# Fitting a minibinder to a mycobacterial acetyltransferase

How does a small protein cover greasy side chains while satisfying the charges and backbone groups beside them? That is the problem posed by this site on an acetyltransferase family protein from Mycobacteroides abscessus. All structures and binding effects described here are computed, not measured.

Target sequence: MATEQIQGWSGGRDAFAAMLEIPGVSESLVWTARQRLATFVTPMPVCLRDGAQFYLRPILPGDSQRLARLSPRTVYRRFMGVPGKRMITYLFEVDYLEHFAWALTDEPDGLVVADARFIRHTDEPDSAELAFTVGDDYQGRGIGTLLMEALSVSAHASGVRRFTASVLAENHAMRSILNRYGARWKSDGPGVVTTILDVPHTRDLNLSPRASIQIDVATRQMVQALC

Starting binder, 87 residues: MKTPKPPNGPPPKTEEEAKEYVEWVISKIKERDPKLEVEEIDVLGEDEEVFAIISLNLKASDGSRYLLDLFFYKNGKIKTIPNELPR

Predicted starting complex, target first:
Amino acid sequence: MATEQIQGWSGGRDAFAAMLEIPGVSESLVWTARQRLATFVTPMPVCLRDGAQFYLRPILPGDSQRLARLSPRTVYRRFMGVPGKRMITYLFEVDYLEHFAWALTDEPDGLVVADARFIRHTDEPDSAELAFTVGDDYQGRGIGTLLMEALSVSAHASGVRRFTASVLAENHAMRSILNRYGARWKSDGPGVVTTILDVPHTRDLNLSPRASIQIDVATRQMVQALC
Amino acid sequence: MKTPKPPNGPPPKTEEEAKEYVEWVISKIKERDPKLEVEEIDVLGEDEEVFAIISLNLKASDGSRYLLDLFFYKNGKIKTIPNELPR
């Protein structure tokens, strides 16, 4: 055996090996084929009603760190719940099995300006909770509807049939988006309302057939990896 | 004056203790890659179960880039997630 023990192989692999020895490492996140496939999804150009071009892609690990730096108020509005409840930790739990997340960027390699995700309920895996963040400068431009439709395609591709949502009662923009898809709201504590709605059928969406196919294919590839 | 606290004591319970643990983590990685660069250390917020989240942006000697996220739970558990970033 030519051990040619290449003494010059990458020092980066030595660093990574050391990282794997740190207590509490979650190997499932490091080695998941689903997360690796997300890095290869080409950002998809999408046009808003006003003609502006944006790019749709899966959330990637570096995005979670940057999203966590955003104002706590931005994160709080996403969950609309009590401050301190898993408001930040969930951002790092995207696995494309229980938690799917799409990002919108203003350039192909740009930073996230809006994101949308669904997280399956443990007790009802065909049902998932929605969370949206649209940067203040980007609201009112149809971005929420676009992201809702992208999530709906991914939901169908991954076996999610219902969405739940919790929002501040005063979040008229978010409620307006979900009302278009038949949301009916119930009070859930001070200033919070909740809904359950069926995932919109992909035939009823305004996404182009090309965009719908690309999202569907990417979702199925990520879900079916290692299965 | 670089004597990072070893991990053989009780688990971190404060942000300051978590930062000491992170210094130990960095020292362990540098034992394997002495030229490792720590490009950024972010102390992120907290939530109901976690009192601190600390993210490390690391650049290995060969230019490879990594993101190491550490979650410090109020119950003493530490979850660590290494990610190799695309080049």
């Amino acid at each position: 055996m030519a051990t040619e023990q290449i003494q010059g192989w990458s020092g980066g692999r030595d660093a990574f090996a050391a990282m794997l020895e740190i207590p509490g490492v979650s190997e499932s996140l490091v080695w998941t084929a689903r997360q690796r496939l997300a890095t290869f999804v080409t950002p998809m150009p999408v046009c808003l009603r006003d003609g502006a071009q944006f790019y749709l892609r899966p959330i990637l690990p570096g995005d979670s760190q940057r999203l966590a730096r955003l104002s706590p108020r931005t994160v709080y509005r996403r969950f609309m719940g009590v401050p301190g409840k898993r408001m930040i930790t969930y951002l790092f739990e995207v696995d494309y099995l229980e938690h799917f997340a799409w990002a919108l960027t203003d350039e192909p390699d740009g930073l996230v300006v809006a994101d949308a995700r669904f997280i399956r309920h443990t007790d009802e895996p065909d049902s998932a909770e929605l969370a949206f963040t649209v940067g203040d400068d980007y609201q009112g431009r149809g971005i929420g509807t676009l992201l809702m439709e992208a999530l709906s395609v991914s939901a169908h591709a991954s076996g999610v049939r219902r969405f739940t949502a919790s929002v501040l009662a005063e979040n008229h923009a978010m409620r307006s988006i979900l009302n278009r898809y038949g949301a009916r709201w119930k009070s859930d504590g001070p200033g919070v309302v909740t809904t359950i709605l069926d995932v919109p059928h992909t035939r009823d969406l305004n996404l182009s057939p090309r965009a719908s196919i690309q999202i569907d294919v990417a979702t199925r590839q990520m879900v079916q990896a290692l299965c | 004056m670089k004597t990072p606290k070893p991990p053989n004591g009780p688990p971190p319970k404060t942000e300051e203790e978590a930062k000491e643990y992170v210094e130990w983590v960095i020292s362990k990685i540098k034992e394997r890659d002495p030229k490792l660069e720590v490009e950024e250390i972010d102390v992120l917020g907290e939530d109901e179960e976690v009192f601190a989240i600390i993210s490390l942006n690391l650049k290995a000697s060969d230019g490879s880039r990594y993101l190491l996220d550490l979650f410090f739970y109020k119950n003493g558990k530490i979850k660590t997630i290494p990610n190799e970033l695309p080049r």

The binder's first helix lies against target A15, A18, M19, I22 and P23, while its sheet reaches target Q65, R69 and F92. Each mutant is made from the running best, initially this design.

## V25Y

Relative to the running best, V25Y is predicted to strongly disfavor complex formation. The binder's valine sits in the first helix, against target I22. The mutant cannot be placed reliably on the target, so its contacts are unknown, but a tyrosine ring may be too bulky for the space that valine fills.

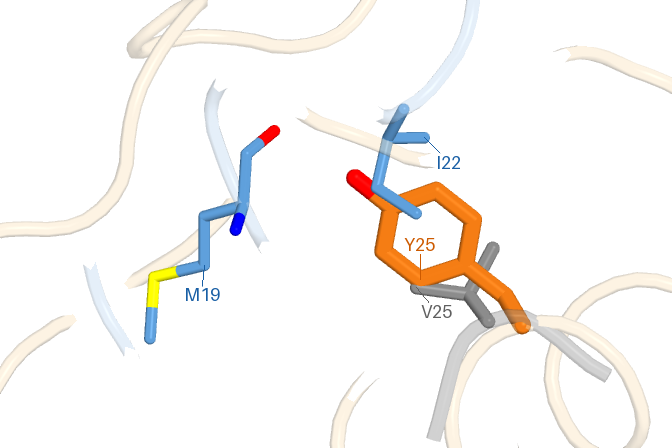
V25Y laid onto the earlier pose, with the old side chain gray, the new one orange, and target M19 and I22 blue. The close-ups each come from a single predicted structure, whose polar contacts are dashed; the text goes by what most predictions agree on, which may be fewer bonds.

## E40F

The mutation E40F alters the first strand, and predicted binding suffers. Glutamate forms a salt bridge with target R69, whereas phenylalanine only grazes target R66 and R69. Binder D47 also loses its hydrogen bond to the backbone of target T89. With so little to bury a ring against, this position may prefer a polar side chain.

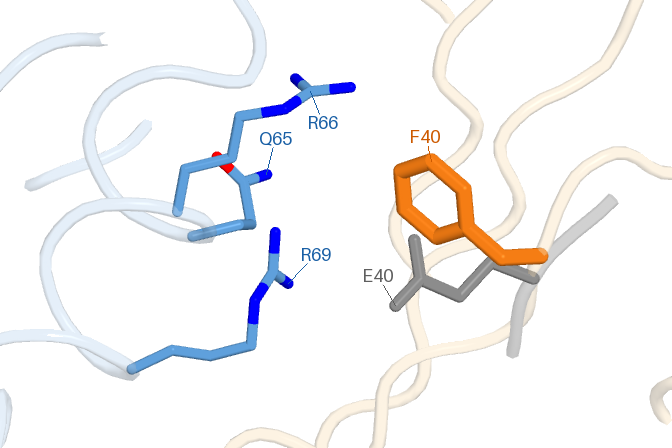
E40F with target Q65, R66 and R69.

## K28Y

Owing to K28Y, the modelled complex strengthens. Lysine at this helix position hardly reaches target A18 and I22. Tyrosine rests against both, and also meets target E21 and hydrogen bonds to it. A broad ring with a polar tip seems well suited to a nonpolar patch with an acidic rim. This mutant becomes the running best.

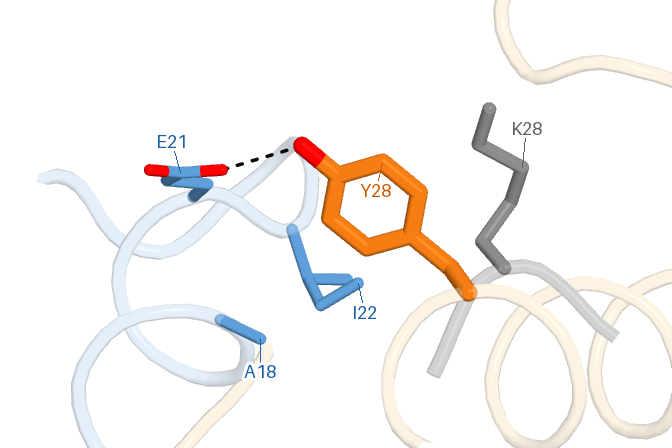
K28Y with target A18, E21 and I22.

## Y28R and E46M

Compared with the running best, Y28R with E46M is expected to disfavor binding. Arginine only brushes target A18 and I22, giving up the ring's packing and its hydrogen bond to target E21. In a binder loop, glutamate 46 skims target I88, and methionine does little more at target M80 and I88. Losing the ring is a plausible cause, though neither mutation is tested alone.

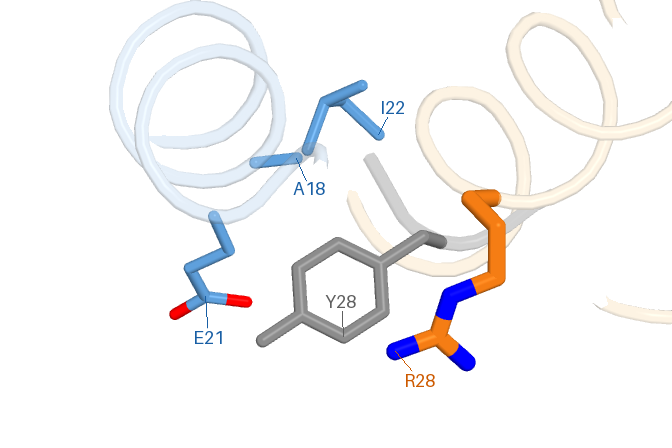
Y28R with target A18, E21 and I22.

## R32E and I53V

The binder takes on R32E and I53V, and a large loss of predicted binding follows. Helix residue R32 lies against target D14 and A18 and pairs with target E21, while I53 in the second strand touches target F92. No dependable pose emerges for the mutant. Glutamate could repel the target's acids, and valine could fall short of the aromatic ring, but their effects cannot be separated.

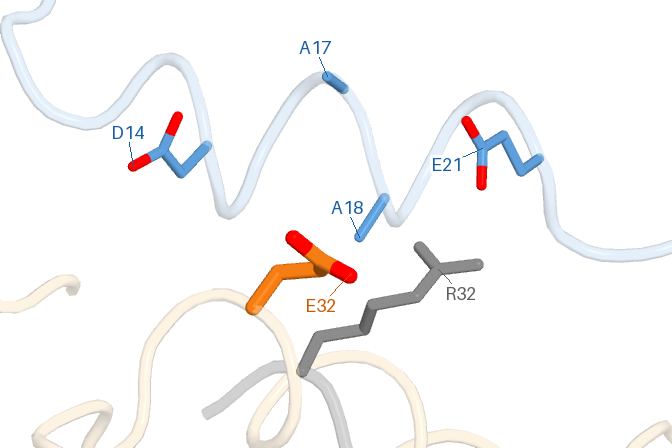
R32E with target D14, A17, A18 and E21.

## W24Y

With W24Y, the computed complex weakens sharply. The helix tryptophan covers target I22 and P23, and the tyrosine mutant has no convincing placement. Aromatic character alone is apparently insufficient here, perhaps because this stretch of target loop needs the wider face of an indole.

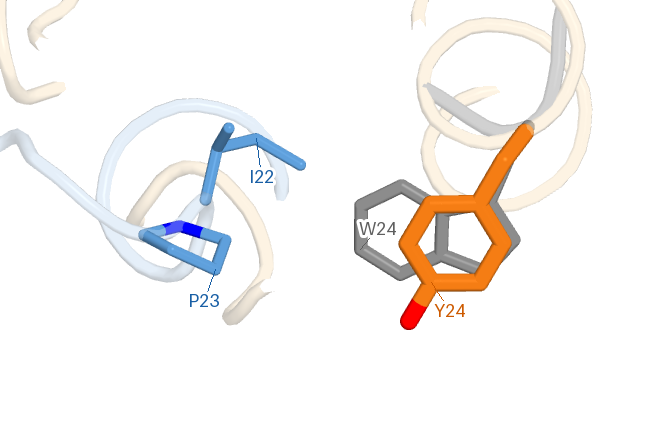
W24Y laid onto the earlier pose, with target I22 and P23.

## D33N and I78W

Against the running best, D33N with I78W is predicted to make complex formation much less favorable. Binder D33, in the loop after the helix, touches target A15, while I78 in the fourth strand lies just within reach of target P23 and G24. The mutant's binding arrangement is uncertain. Either lost charge or added bulk could matter, and these sparse contacts do not say which.

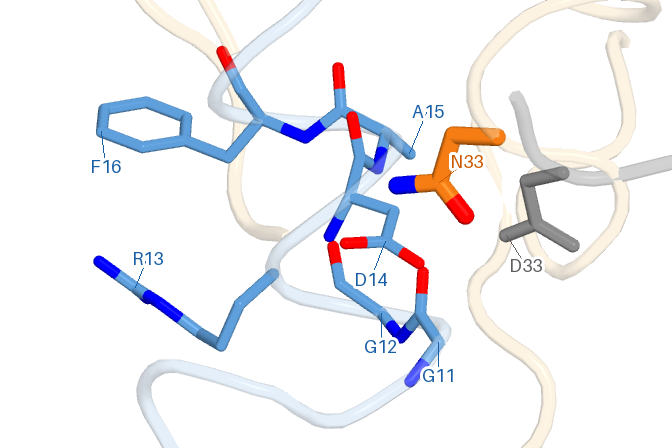
D33N laid onto the earlier pose, with target G11 through F16.

## D47S and T80K

The mutations are D47S and T80K, and predicted binding is severely impaired. Binder loop residue D47 touches target R86 and hydrogen bonds to target T89, but serine scarcely reaches either.

In the fourth strand, T80 contacts target I22 and V25 and hydrogen bonds to the backbone at target P23 and G24. Lysine instead lies along target M19, L20, V25 and E27, and its backbone pairs with target S26 and S28. These new contacts apparently fail to make up for what the pair of mutations disrupts.

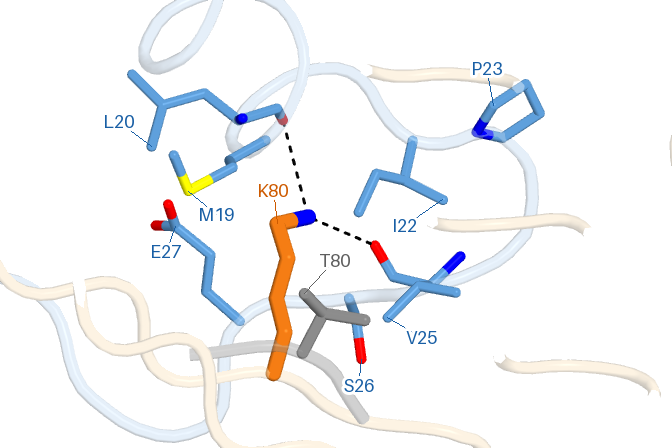
T80K with target M19, L20, I22, P23, V25, S26 and E27.

## D33Y

As a result of D33Y, the modelled complex becomes far weaker. The small loop aspartate sits against target A15, and with tyrosine there is no trustworthy pose to inspect. Since the earlier asparagine mutant also fares badly, the negative charge may be useful near the start of the target helix, although that mutant carries I78W too.

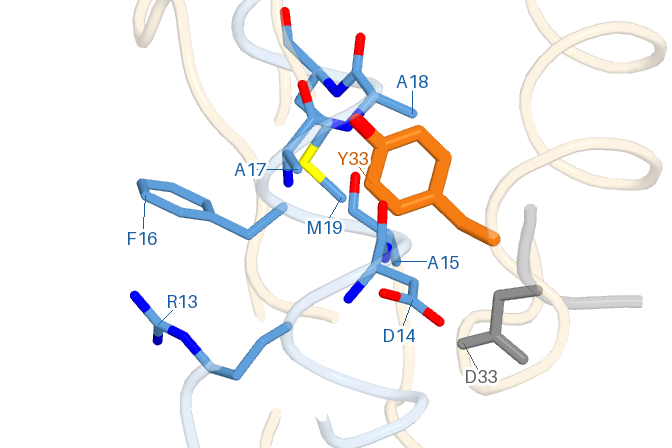
D33Y laid onto the earlier pose, with target R13 through M19.

## T80F and E84Y

Relative to the running best, T80F with E84Y is computed to disfavor binding heavily. Both lie in the fourth strand, where T80 hydrogen bonds to the target loop and E84 forms salt bridges with target R13 and R36. The mutant's position is unresolved. Phenylalanine lacks threonine's hydroxyl and tyrosine lacks glutamate's charge, so either could remove a useful polar interaction.

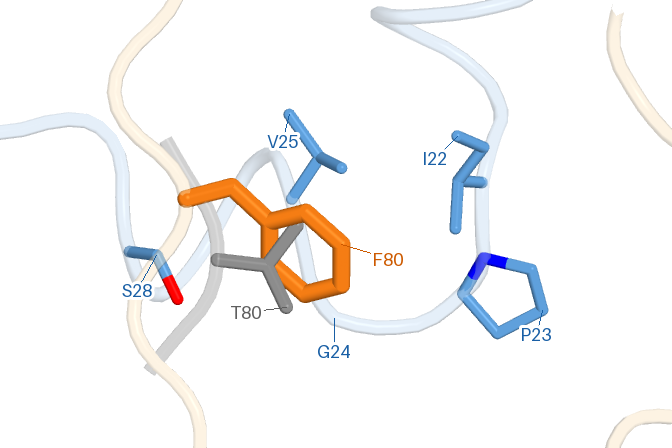
T80F with target I22, P23, G24, V25 and S28.

## I29L

The helix is changed by I29L, and predicted binding declines. Isoleucine fits against target A15, A18 and M19, while leucine keeps only the latter pair. Binder W24 also loses contact with target I22, and binder Y28 its packing against target E21. Moving a side chain's branch point seems enough to unsettle its neighbors.

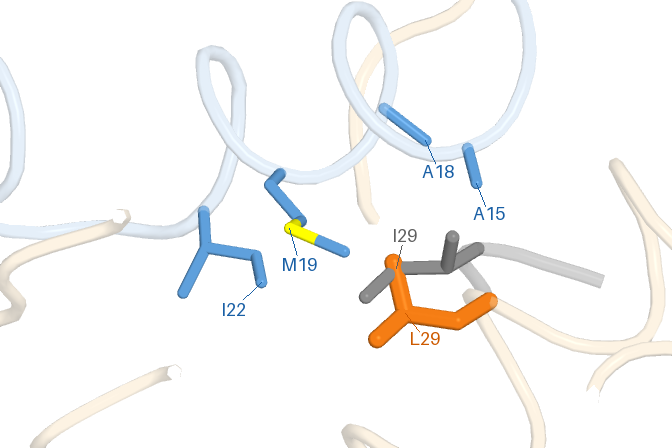
I29L with target A15, A18, M19 and I22.

## E40R and P86K

Owing to E40R and P86K together, the predicted complex strengthens. The contacts do not explain why. Arginine replaces a salt bridge to target R69 with a nearby like charge, and lysine in the binder's tail touches target T39 as proline does. Binder D47 gains contact with target K85, but binder S55 and L67 lose target Q65 and P61, respectively.

The E40 salt bridge thus appears dispensable in this combination. Both mutations join the running best.

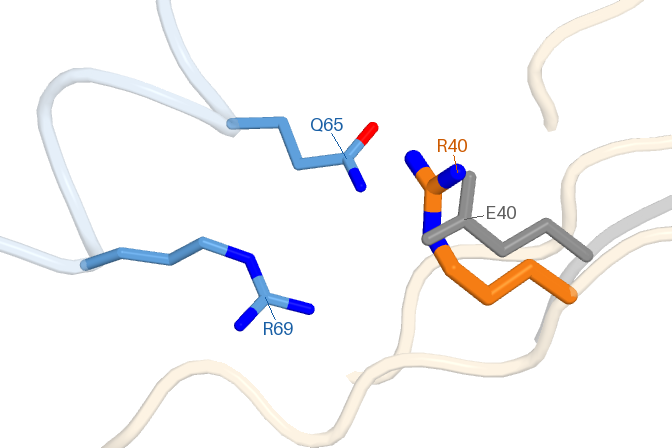
E40R with target Q65 and R69.

## L44I

Compared with the running best, L44I is expected to leave complex formation about the same. Leucine in the first strand touches target Q65, A68, R69 and F92, while isoleucine retains only Q65 and F92. Binder L67 regains target P61 and binder D47 loses target K85, so the changes may roughly balance. The running best keeps its leucine.

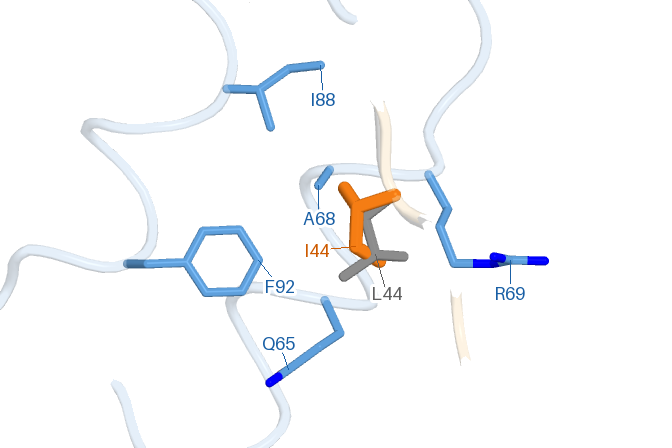
L44I with target Q65, A68, R69, I88 and F92.

## L44I and P82A

The binder receives L44I together with P82A, and predicted binding improves. Isoleucine now touches target Q65 and R69, giving up leucine's contacts with target A68 and F92. In the fourth strand, proline rests on target V25, whereas alanine meets target M19 and makes a backbone hydrogen bond with target L29. On the helix, binder Y21 gains a hydrogen bond to the backbone of target P23, and binder Y28 shifts its own to the backbone of target E21.

Because L44I alone changes little, P82A probably supplies the gain. Unlike proline, alanine has a backbone NH, which could help the strand pair with the target's. Both mutations are carried forward.

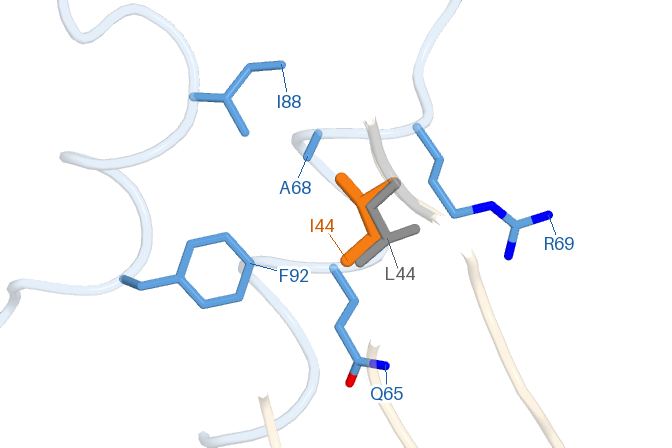
L44I with target Q65, A68, R69, I88 and F92.

## Y28K and A82P

With Y28K and A82P, the modelled complex weakens greatly. Both restore starting residues. Lysine makes only glancing contact with target A18 and I22 and loses the ring's hold on target E21 and P23. Proline touches target M19 and V25 but lacks the backbone bond to target L29. Both losses agree with earlier mutants, though their shares are unknown, and neither mutation is kept.

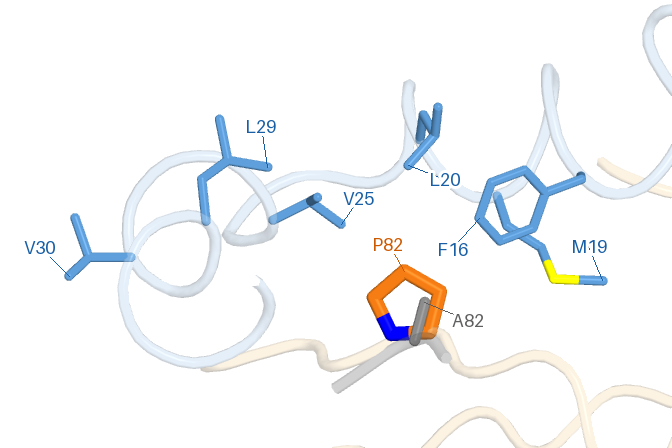
A82P with target F16, M19, L20, V25, L29 and V30.

## The resulting design

The overall best carries K28Y, E40R, L44I, P82A and P86K. Its interface is confidently modelled, and its predicted binding is far better than the starting design's.

Final sequence: MKTPKPPNGPPPKTEEEAKEYVEWVISYIKERDPKLEVERIDVIGEDEEVFAIISLNLKASDGSRYLLDLFFYKNGKIKTIANELKR

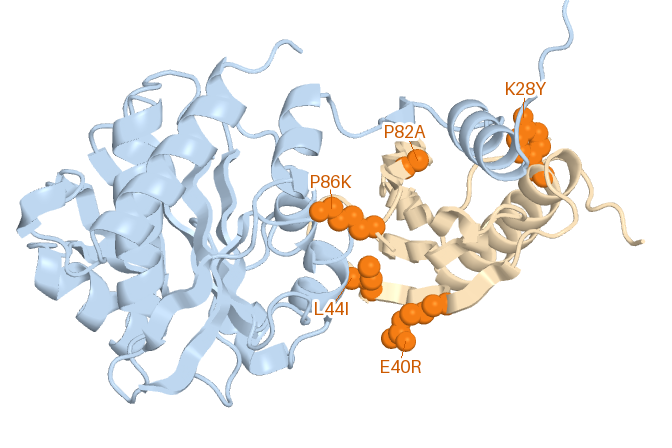
The final complex, with the target pale blue, the binder pale orange, and side chains that differ from the start as orange spheres.

## What this target wants

The predictions favor a closely fitted helix face over target A15 to P23. On the binder, that means tryptophan at 24, compact valine at 25, tyrosine at 28 and isoleucine at 29, followed by R32 and D33.

They also favor a fourth strand free to pair with the target backbone. Binder I78, T80 and A82 hydrogen bond along target S26, E27 and L29, with alanine preferred to proline at 82. Elsewhere, nonpolar binder I53 and F71 cover target F92, while acidic binder D42 and D47 engage target R69 and T89. Binder position 44 accepts leucine or isoleucine.

On the binder, the predictions discourage tyrosine at 24, 25 or 33, leucine at 29 and phenylalanine at 40. Flexible basic side chains at 28, an acid at 32 and large side chains at 80 also look unfavorable, although much of that evidence comes from paired mutations.